Client: The target is adenylate cyclase type 10 from Desmophyllum pertusum: MSVHGFVKIVEFWLLKLHDDGKNKQNEHEVHKALKRLKDALHHHPLFDARRLHLLAYHNLLRGKKDKCKAKLRKCCSRSKRMGLWLEVEWANKNMKEWFNDEKESEESEKGYQGTSMFTLPKPTRD

The starting minibinder is: MDYRDFYDELKRVLKIIRDFLNDTPNTSNPTIYDALLDIAEDLITILRDDDDDDDDRRWRRRR

Computed backbone of the complex, before any changes:
Amino acid sequence: MSVHGFVKIVEFWLLKLHDDGKNKQNEHEVHKALKRLKDALHHHPLFDARRLHLLAYHNLLRGKKDKCKAKLRKCCSRSKRMGLWLEVEWANKNMKEWFNDEKESEESEKGYQGTSMFTLPKPTRD
Amino acid sequence: MDYRDFYDELKRVLKIIRDFLNDTPNTSNPTIYDALLDIAEDLITILRDDDDDDDDRRWRRRR
């Protein structure tokens, strides 16, 4: 499944960008990988939810908090419509972990069972 | 669009992951290390499934 491979390449370059955020080559590779993923989806919204999640993380690494939140909400909404409940749980967990100092407590509890989930590390403040 | 470019990129990324994991043993950031292992495993599986060669050596050698 080539879409899965494109997703994993994006994840890799995002982790590299997190590890070395001042490397312009890593930023270029992230943009290239995201474009390739979008092209591979061929207007299939069924697979677009993970792309939105990865775009949210990219915006987080770039310090664009409002765009990150907007992409996470869009990812969550599309995942709910498609019944992708694990993606919903992952998006909600990431929202809390990435912005926990924004005081969004009072959460749900379902699906919060401490299993391994798709989470990407919060960027360093600098 | 071009699958040859895609598989070349997969191979390039896999090499970068292997080099990074060999140079950076499991350190204080196990989440990143585990994520890279998962990515590498998935890429290897994709490359194997493509069967981009007629060699089929596993079961009958040299024909």

Consultant: All structures and binding changes here are computed predictions, not lab measurements.

Client: The first candidate has F6->T in binder helix 1 and A35->S in helix 2, neither with known contacts, since the start has no reliable pose. Is it expected to bind worse?

Consultant: No, about the same is predicted. The pose remains uncertain, so we keep the start.

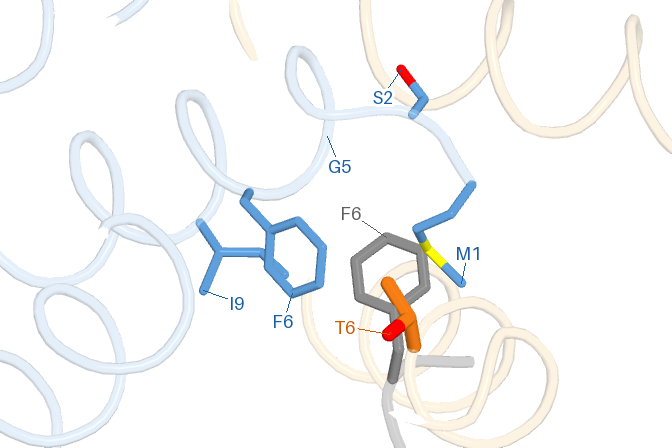
Binder F6->T near target M1, G5, F6 and I9, with the old side chain gray, the new one orange and target residues blue. Throughout, dashed lines are the polar contacts of just the one model drawn; the discussion ignores those that don't recur across predictions.

Client: Is L36->M, in helix 2 of that unplaced binder, predicted to strengthen binding?

Consultant: Yes, it is. A credible pose appears, with M36 against target F12, L15 and K16. Flexible methionine probably adapts well to this largely nonpolar patch. This becomes the best design so far.

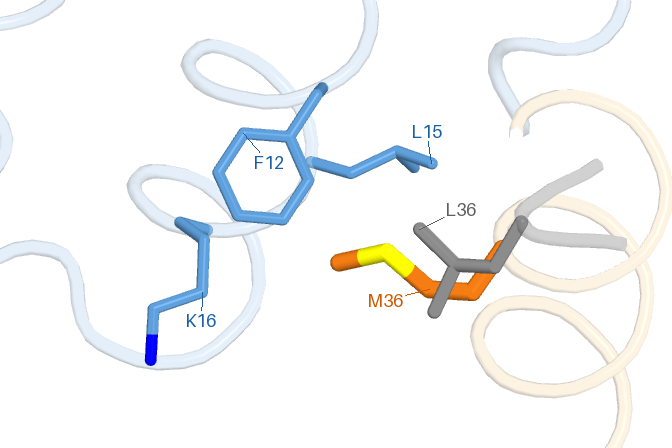
L36->M with target F12, L15 and K16.

Client: Next come D2->T, T31->A, I44->V and D50->E. T31 rests on target P121, D50 grazes target M1, and the others have no stable contact. Gain, loss or neutral?

Consultant: A predicted gain, so all four stay. T2 brushes target M1, A31 only grazes target P121, and V44 and E50 hold no contact. Such sparse contacts don't explain the improvement.

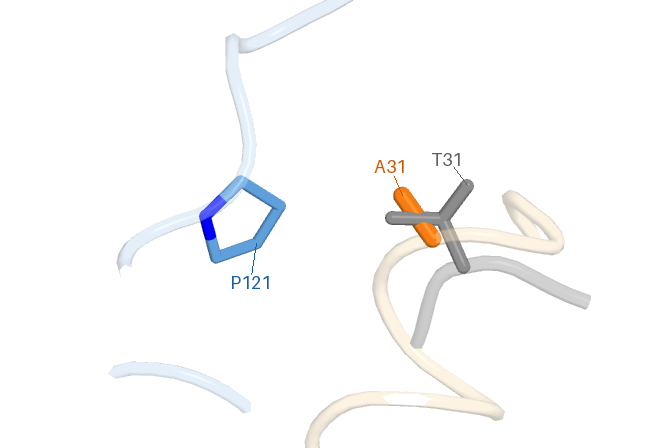
T31->A with target P121.

Client: M36->I changes the residue lying on target F12, L15 and K16. My colleague expects poorer binding than the best design so far. Is that so?

Consultant: No, predicted binding is comparable, and M36 stays. Isoleucine loses target K16 but keeps F12 and L15, suggesting that those hydrophobic contacts matter more.

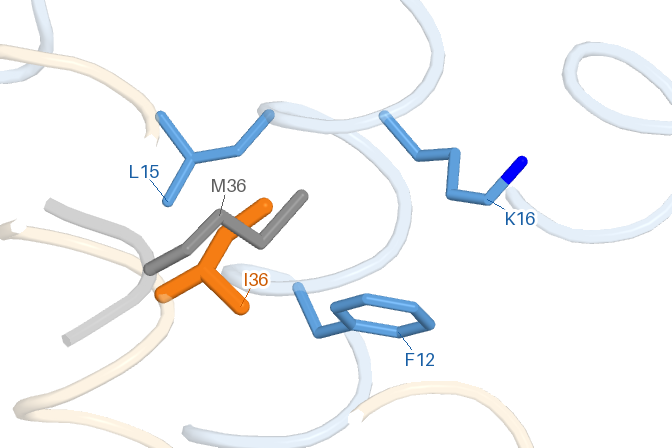
M36->I with target F12, L15 and K16.

Client: Characterise T2->S with F20->S. T2 brushes target M1, while F20, in helix 1, leans on target D19.

Consultant: Impaired binding is predicted. Neither serine holds a target contact. Losing the large ring is the likelier cause, though the mutations aren't separated.

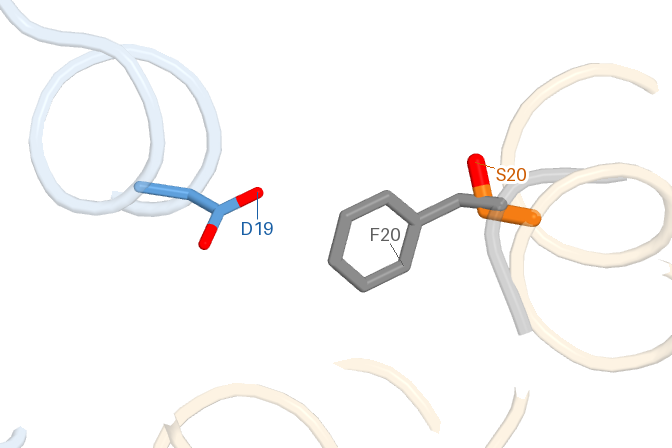
F20->S with target D19.

Client: I17, in helix 1, sits against target F12. Is I17->W expected to bind worse than the best design so far?

Consultant: Yes, far worse in the prediction, with no dependable pose left. Tryptophan is probably too bulky for the space beside target F12.

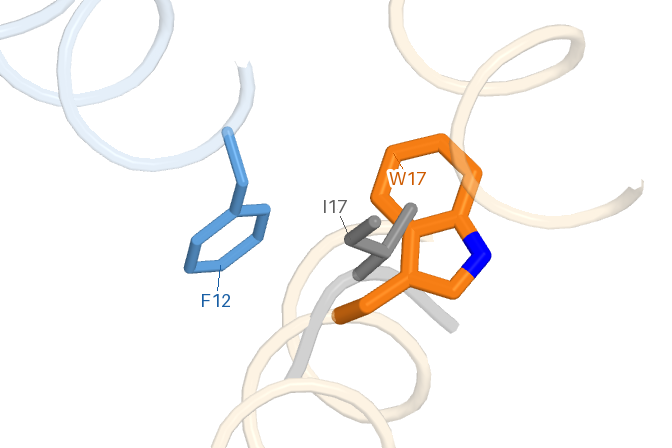
I17->W with target F12.

Client: L10, in helix 1, covers target G5 and I9, and M36 meets target F12, L15 and K16. Is L10->E with M36->Y predicted to strengthen binding?

Consultant: No, it is expected to weaken it. Y36 keeps all three partners, while E10 retains only target I9. A charge on this nonpolar patch may be costly, though tyrosine could contribute too.

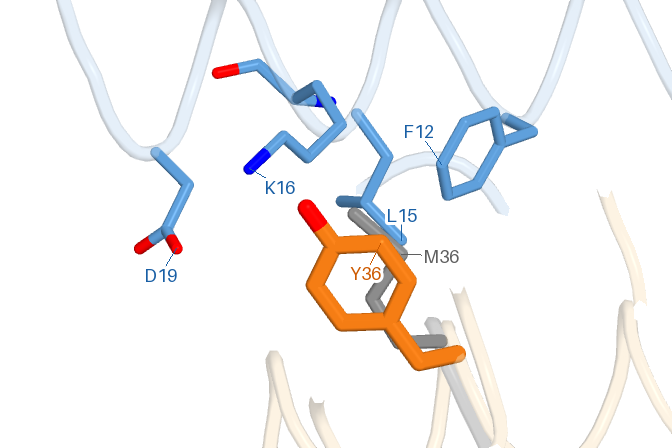
M36->Y with target F12, L15, K16 and D19.

Client: Now E9->K, R12->Y, M36->Y and I46->T. E9 contacts target I9, R12 grazes target W13 and E29, M36 occupies its patch around target F12, and I46 meets target H4. Gain, loss or neutral?

Consultant: A large predicted loss, without a trustworthy pose. Reversed charge, added bulk and lost hydrophobic surface are all possible causes.

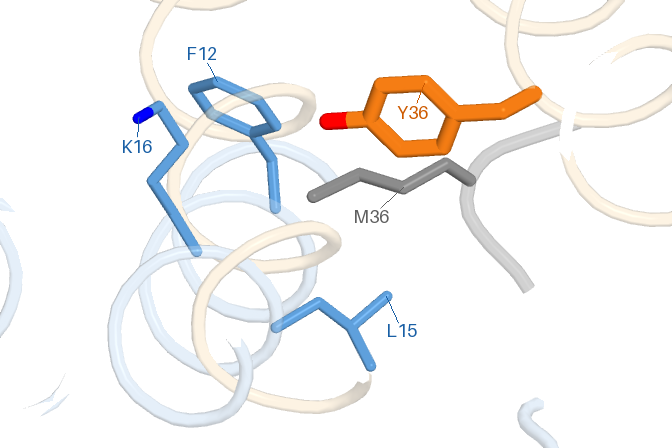
M36->Y laid onto the earlier design's pose, with target F12, L15 and K16.

Client: Y3 just reaches target M1, and E50 has no lasting contact. Does Y3->H with E50->M bind more poorly, as my colleague expects?

Consultant: No, it is predicted to bind more strongly, and both mutations carry forward. H3 still only brushes target M1 and M50 has no steady partner, so the contacts offer no explanation.

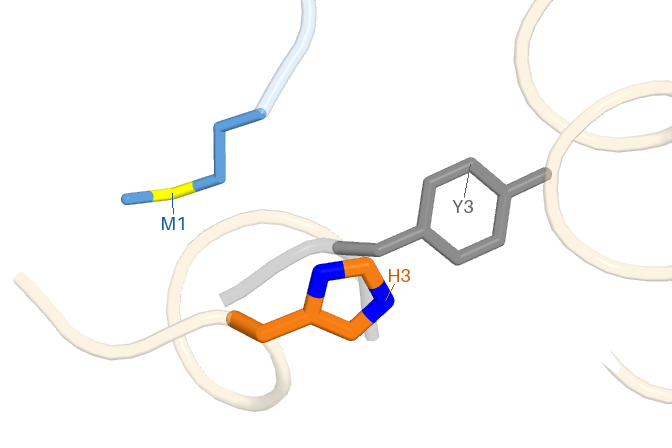
Y3->H with target M1.

Client: Characterise L10->H with N29->Q. L10 lies on target G5 and I9, and N29, in the binder's loop, skims target H18.

Consultant: Severely impaired binding is predicted. H10 keeps both partners, Q29 skims target D19, and binder R12 even gains a salt bridge to target E29. A polar ring may suit the nonpolar patch poorly, but Q29 could share the blame.

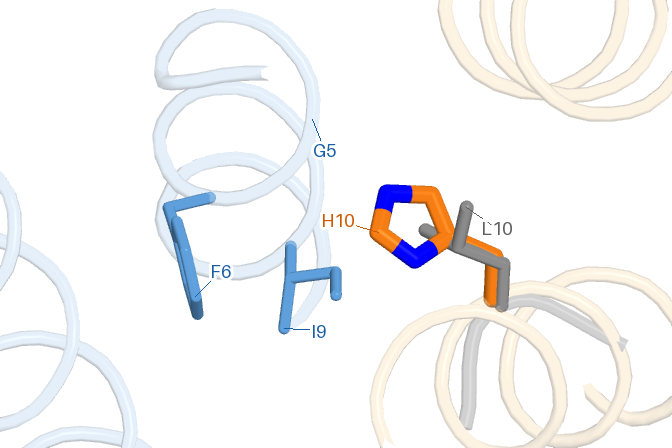
L10->H with target G5, F6 and I9.

Client: I17 contacts target F12, and F20 now only grazes target D19. Is I17->A with F20->Y expected to bind worse?

Consultant: No, it is predicted to bind better, and it becomes the best design so far. A17 still touches target F12. Y20 lies against target K16, D19 and D20, hydrogen bonding to D19 and the backbone of D20. Binder E9 and R12 gain salt bridges to target R36 and E29, respectively, although R12 also nears the like charge of target K32. Tyrosine's hydroxyl plausibly suits this polar patch and alanine may ease crowding, but neither is tested alone.

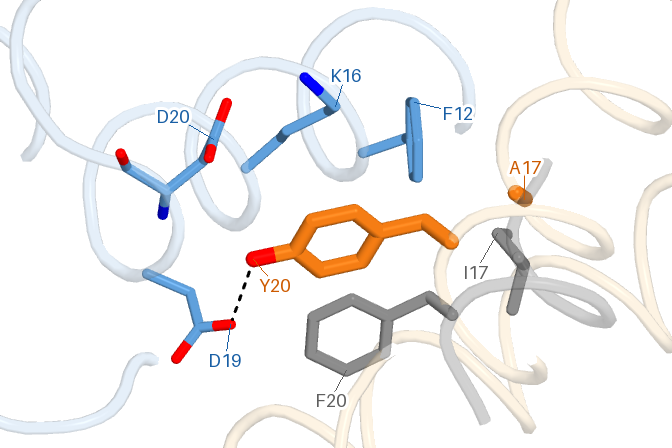
F20->Y and I17->A with target F12, K16, D19 and D20.

Client: Take M1->L, I32->L, D42->F and I46->L. M1 touches target F6 and R36, and I32 target L15, H18 and D19. D42 forms a salt bridge with target K8, and I46 meets target H4. Is this candidate predicted to bind more strongly?

Consultant: No, predicted binding is much weaker. The pose shifts: L1 keeps only target F6, L32 meets target F12, L15, K16 and D19, F42 moves to target H4 and G5, and L46 loses contact. The missing salt bridge and altered side-chain shapes may both matter.

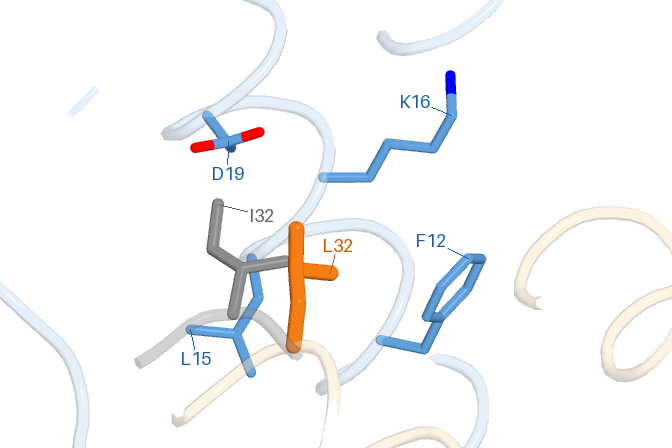
I32->L, with the old binder laid onto the new pose, beside target F12, L15, K16 and D19.

Client: Next are F6->E, A17->D, N29->D and I46->Q. F6 covers target M1, G5 and F6, while A17 touches target F12, N29 skims target D19, and I46 meets target H4. Gain, loss or neutral?

Consultant: A large predicted loss, leaving no convincing pose. Three nonpolar contact residues turn polar or charged, which probably undermines packing, though none can be singled out.

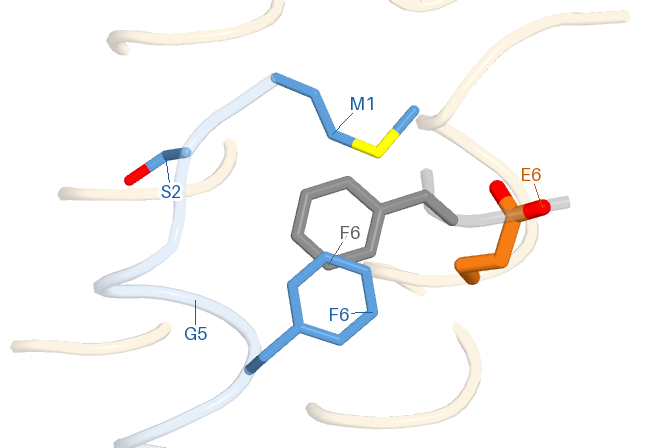
F6->E laid onto the earlier design's pose, with target M1, S2, G5 and F6.

Client: D38, in helix 2, has no stable target contact. My colleague expects D38->R to bind more poorly. Do you agree?

Consultant: No, predicted binding is comparable, so D38 stays. Arginine reaches target M117, while Y20 loses some contacts, including its hydrogen bond to target D19. The changes may offset each other.

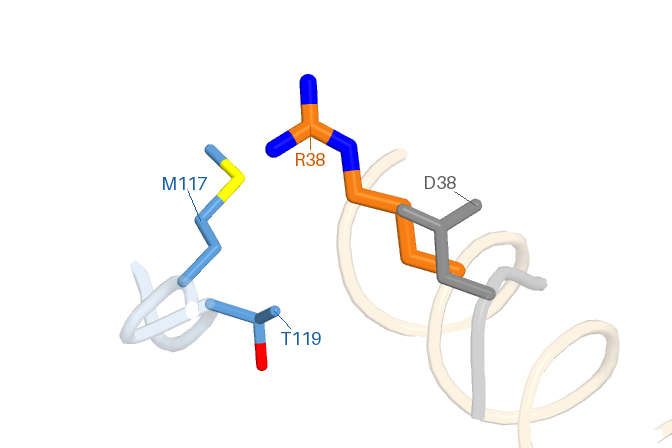
D38->R with target M117 and T119.

Client: Characterise D38->R together with L43->T. D38 lacks a partner, and L43 grazes target K8.

Consultant: Essentially unchanged binding is predicted, and neither is kept. R38 now meets target T119, and T43 still grazes target K8. Binder E9's bridge to target R36 and Y20's bond to target D19 disappear, so neither seems indispensable. Both mutated positions look peripheral.

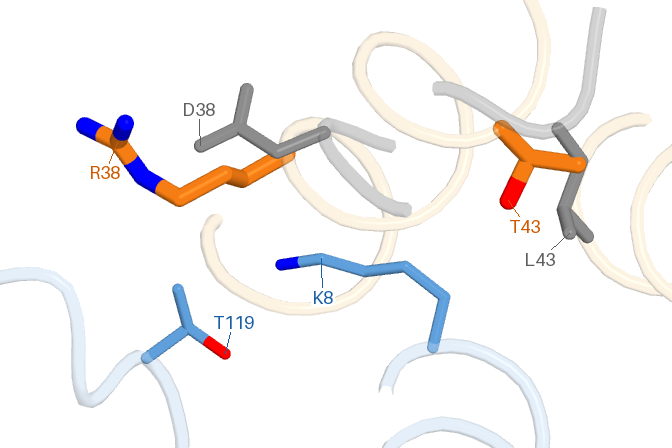
D38->R and L43->T with target K8 and T119.

Client: L10 lies on target G5 and I9, and Y20 packs and hydrogen bonds around target K16, D19 and D20. Is L10->M with Y20->F expected to bind worse?

Consultant: Yes, it is predicted to be worse than the best design so far. M10 keeps both partners, but F20 touches only target D19, without hydrogen bonds. That supports a role for the hydroxyl, though methionine may also cost something.

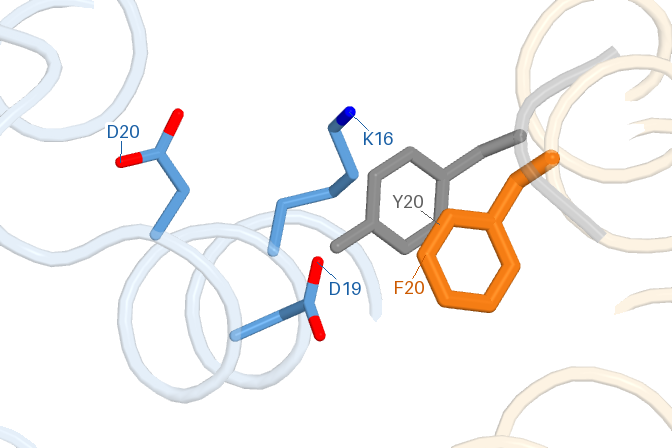
Y20->F with target K16, D19 and D20.

Client: Which design is best overall?

Consultant: The candidate that added I17->A and F20->Y, predicted to bind far better than the start: MTHRDFYDELKRVLKIARDYLNDTPNTSNPAIYDAMLDIAEDLVTILRDMDDDDDDRRWRRRR

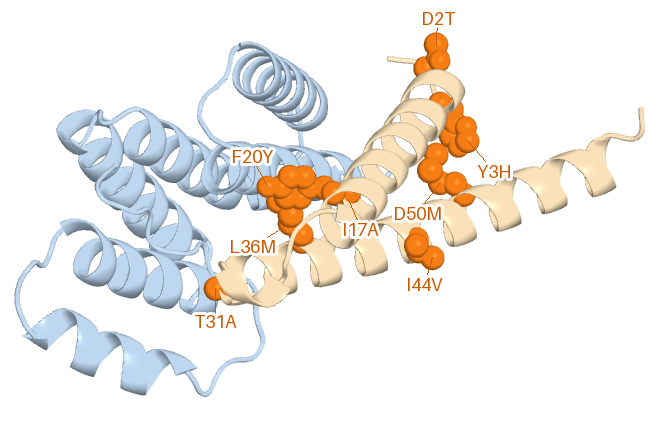
The final complex, with the target pale blue, the binder pale orange and side chains that differ from the start as orange spheres.

Client: What does this target want from a binder?

Consultant: The predictions favor two helices presenting a hydrophobic face to the target's N-terminal helix. Binder V13, I16, A17, M36 and I39 surround target F12, with methionine or isoleucine suiting position 36 and a small or moderate nonpolar residue suiting 17. Binder F6 and L10 cover the region around target G5, I32 and A35 meet target L15, and I46 meets target H4.

At the polar edges, the favored design has tyrosine at 20 beside target D19 and D20, and salt bridges from binder D42 to target K8, E9 to target R36, and R12 to target E29.

The predictions argue against tryptophan at 17. Polar or charged residues at 6, 10, 17 and 46, serine at 20 and tyrosine at 36 also look best avoided, though that evidence comes only from combined mutations.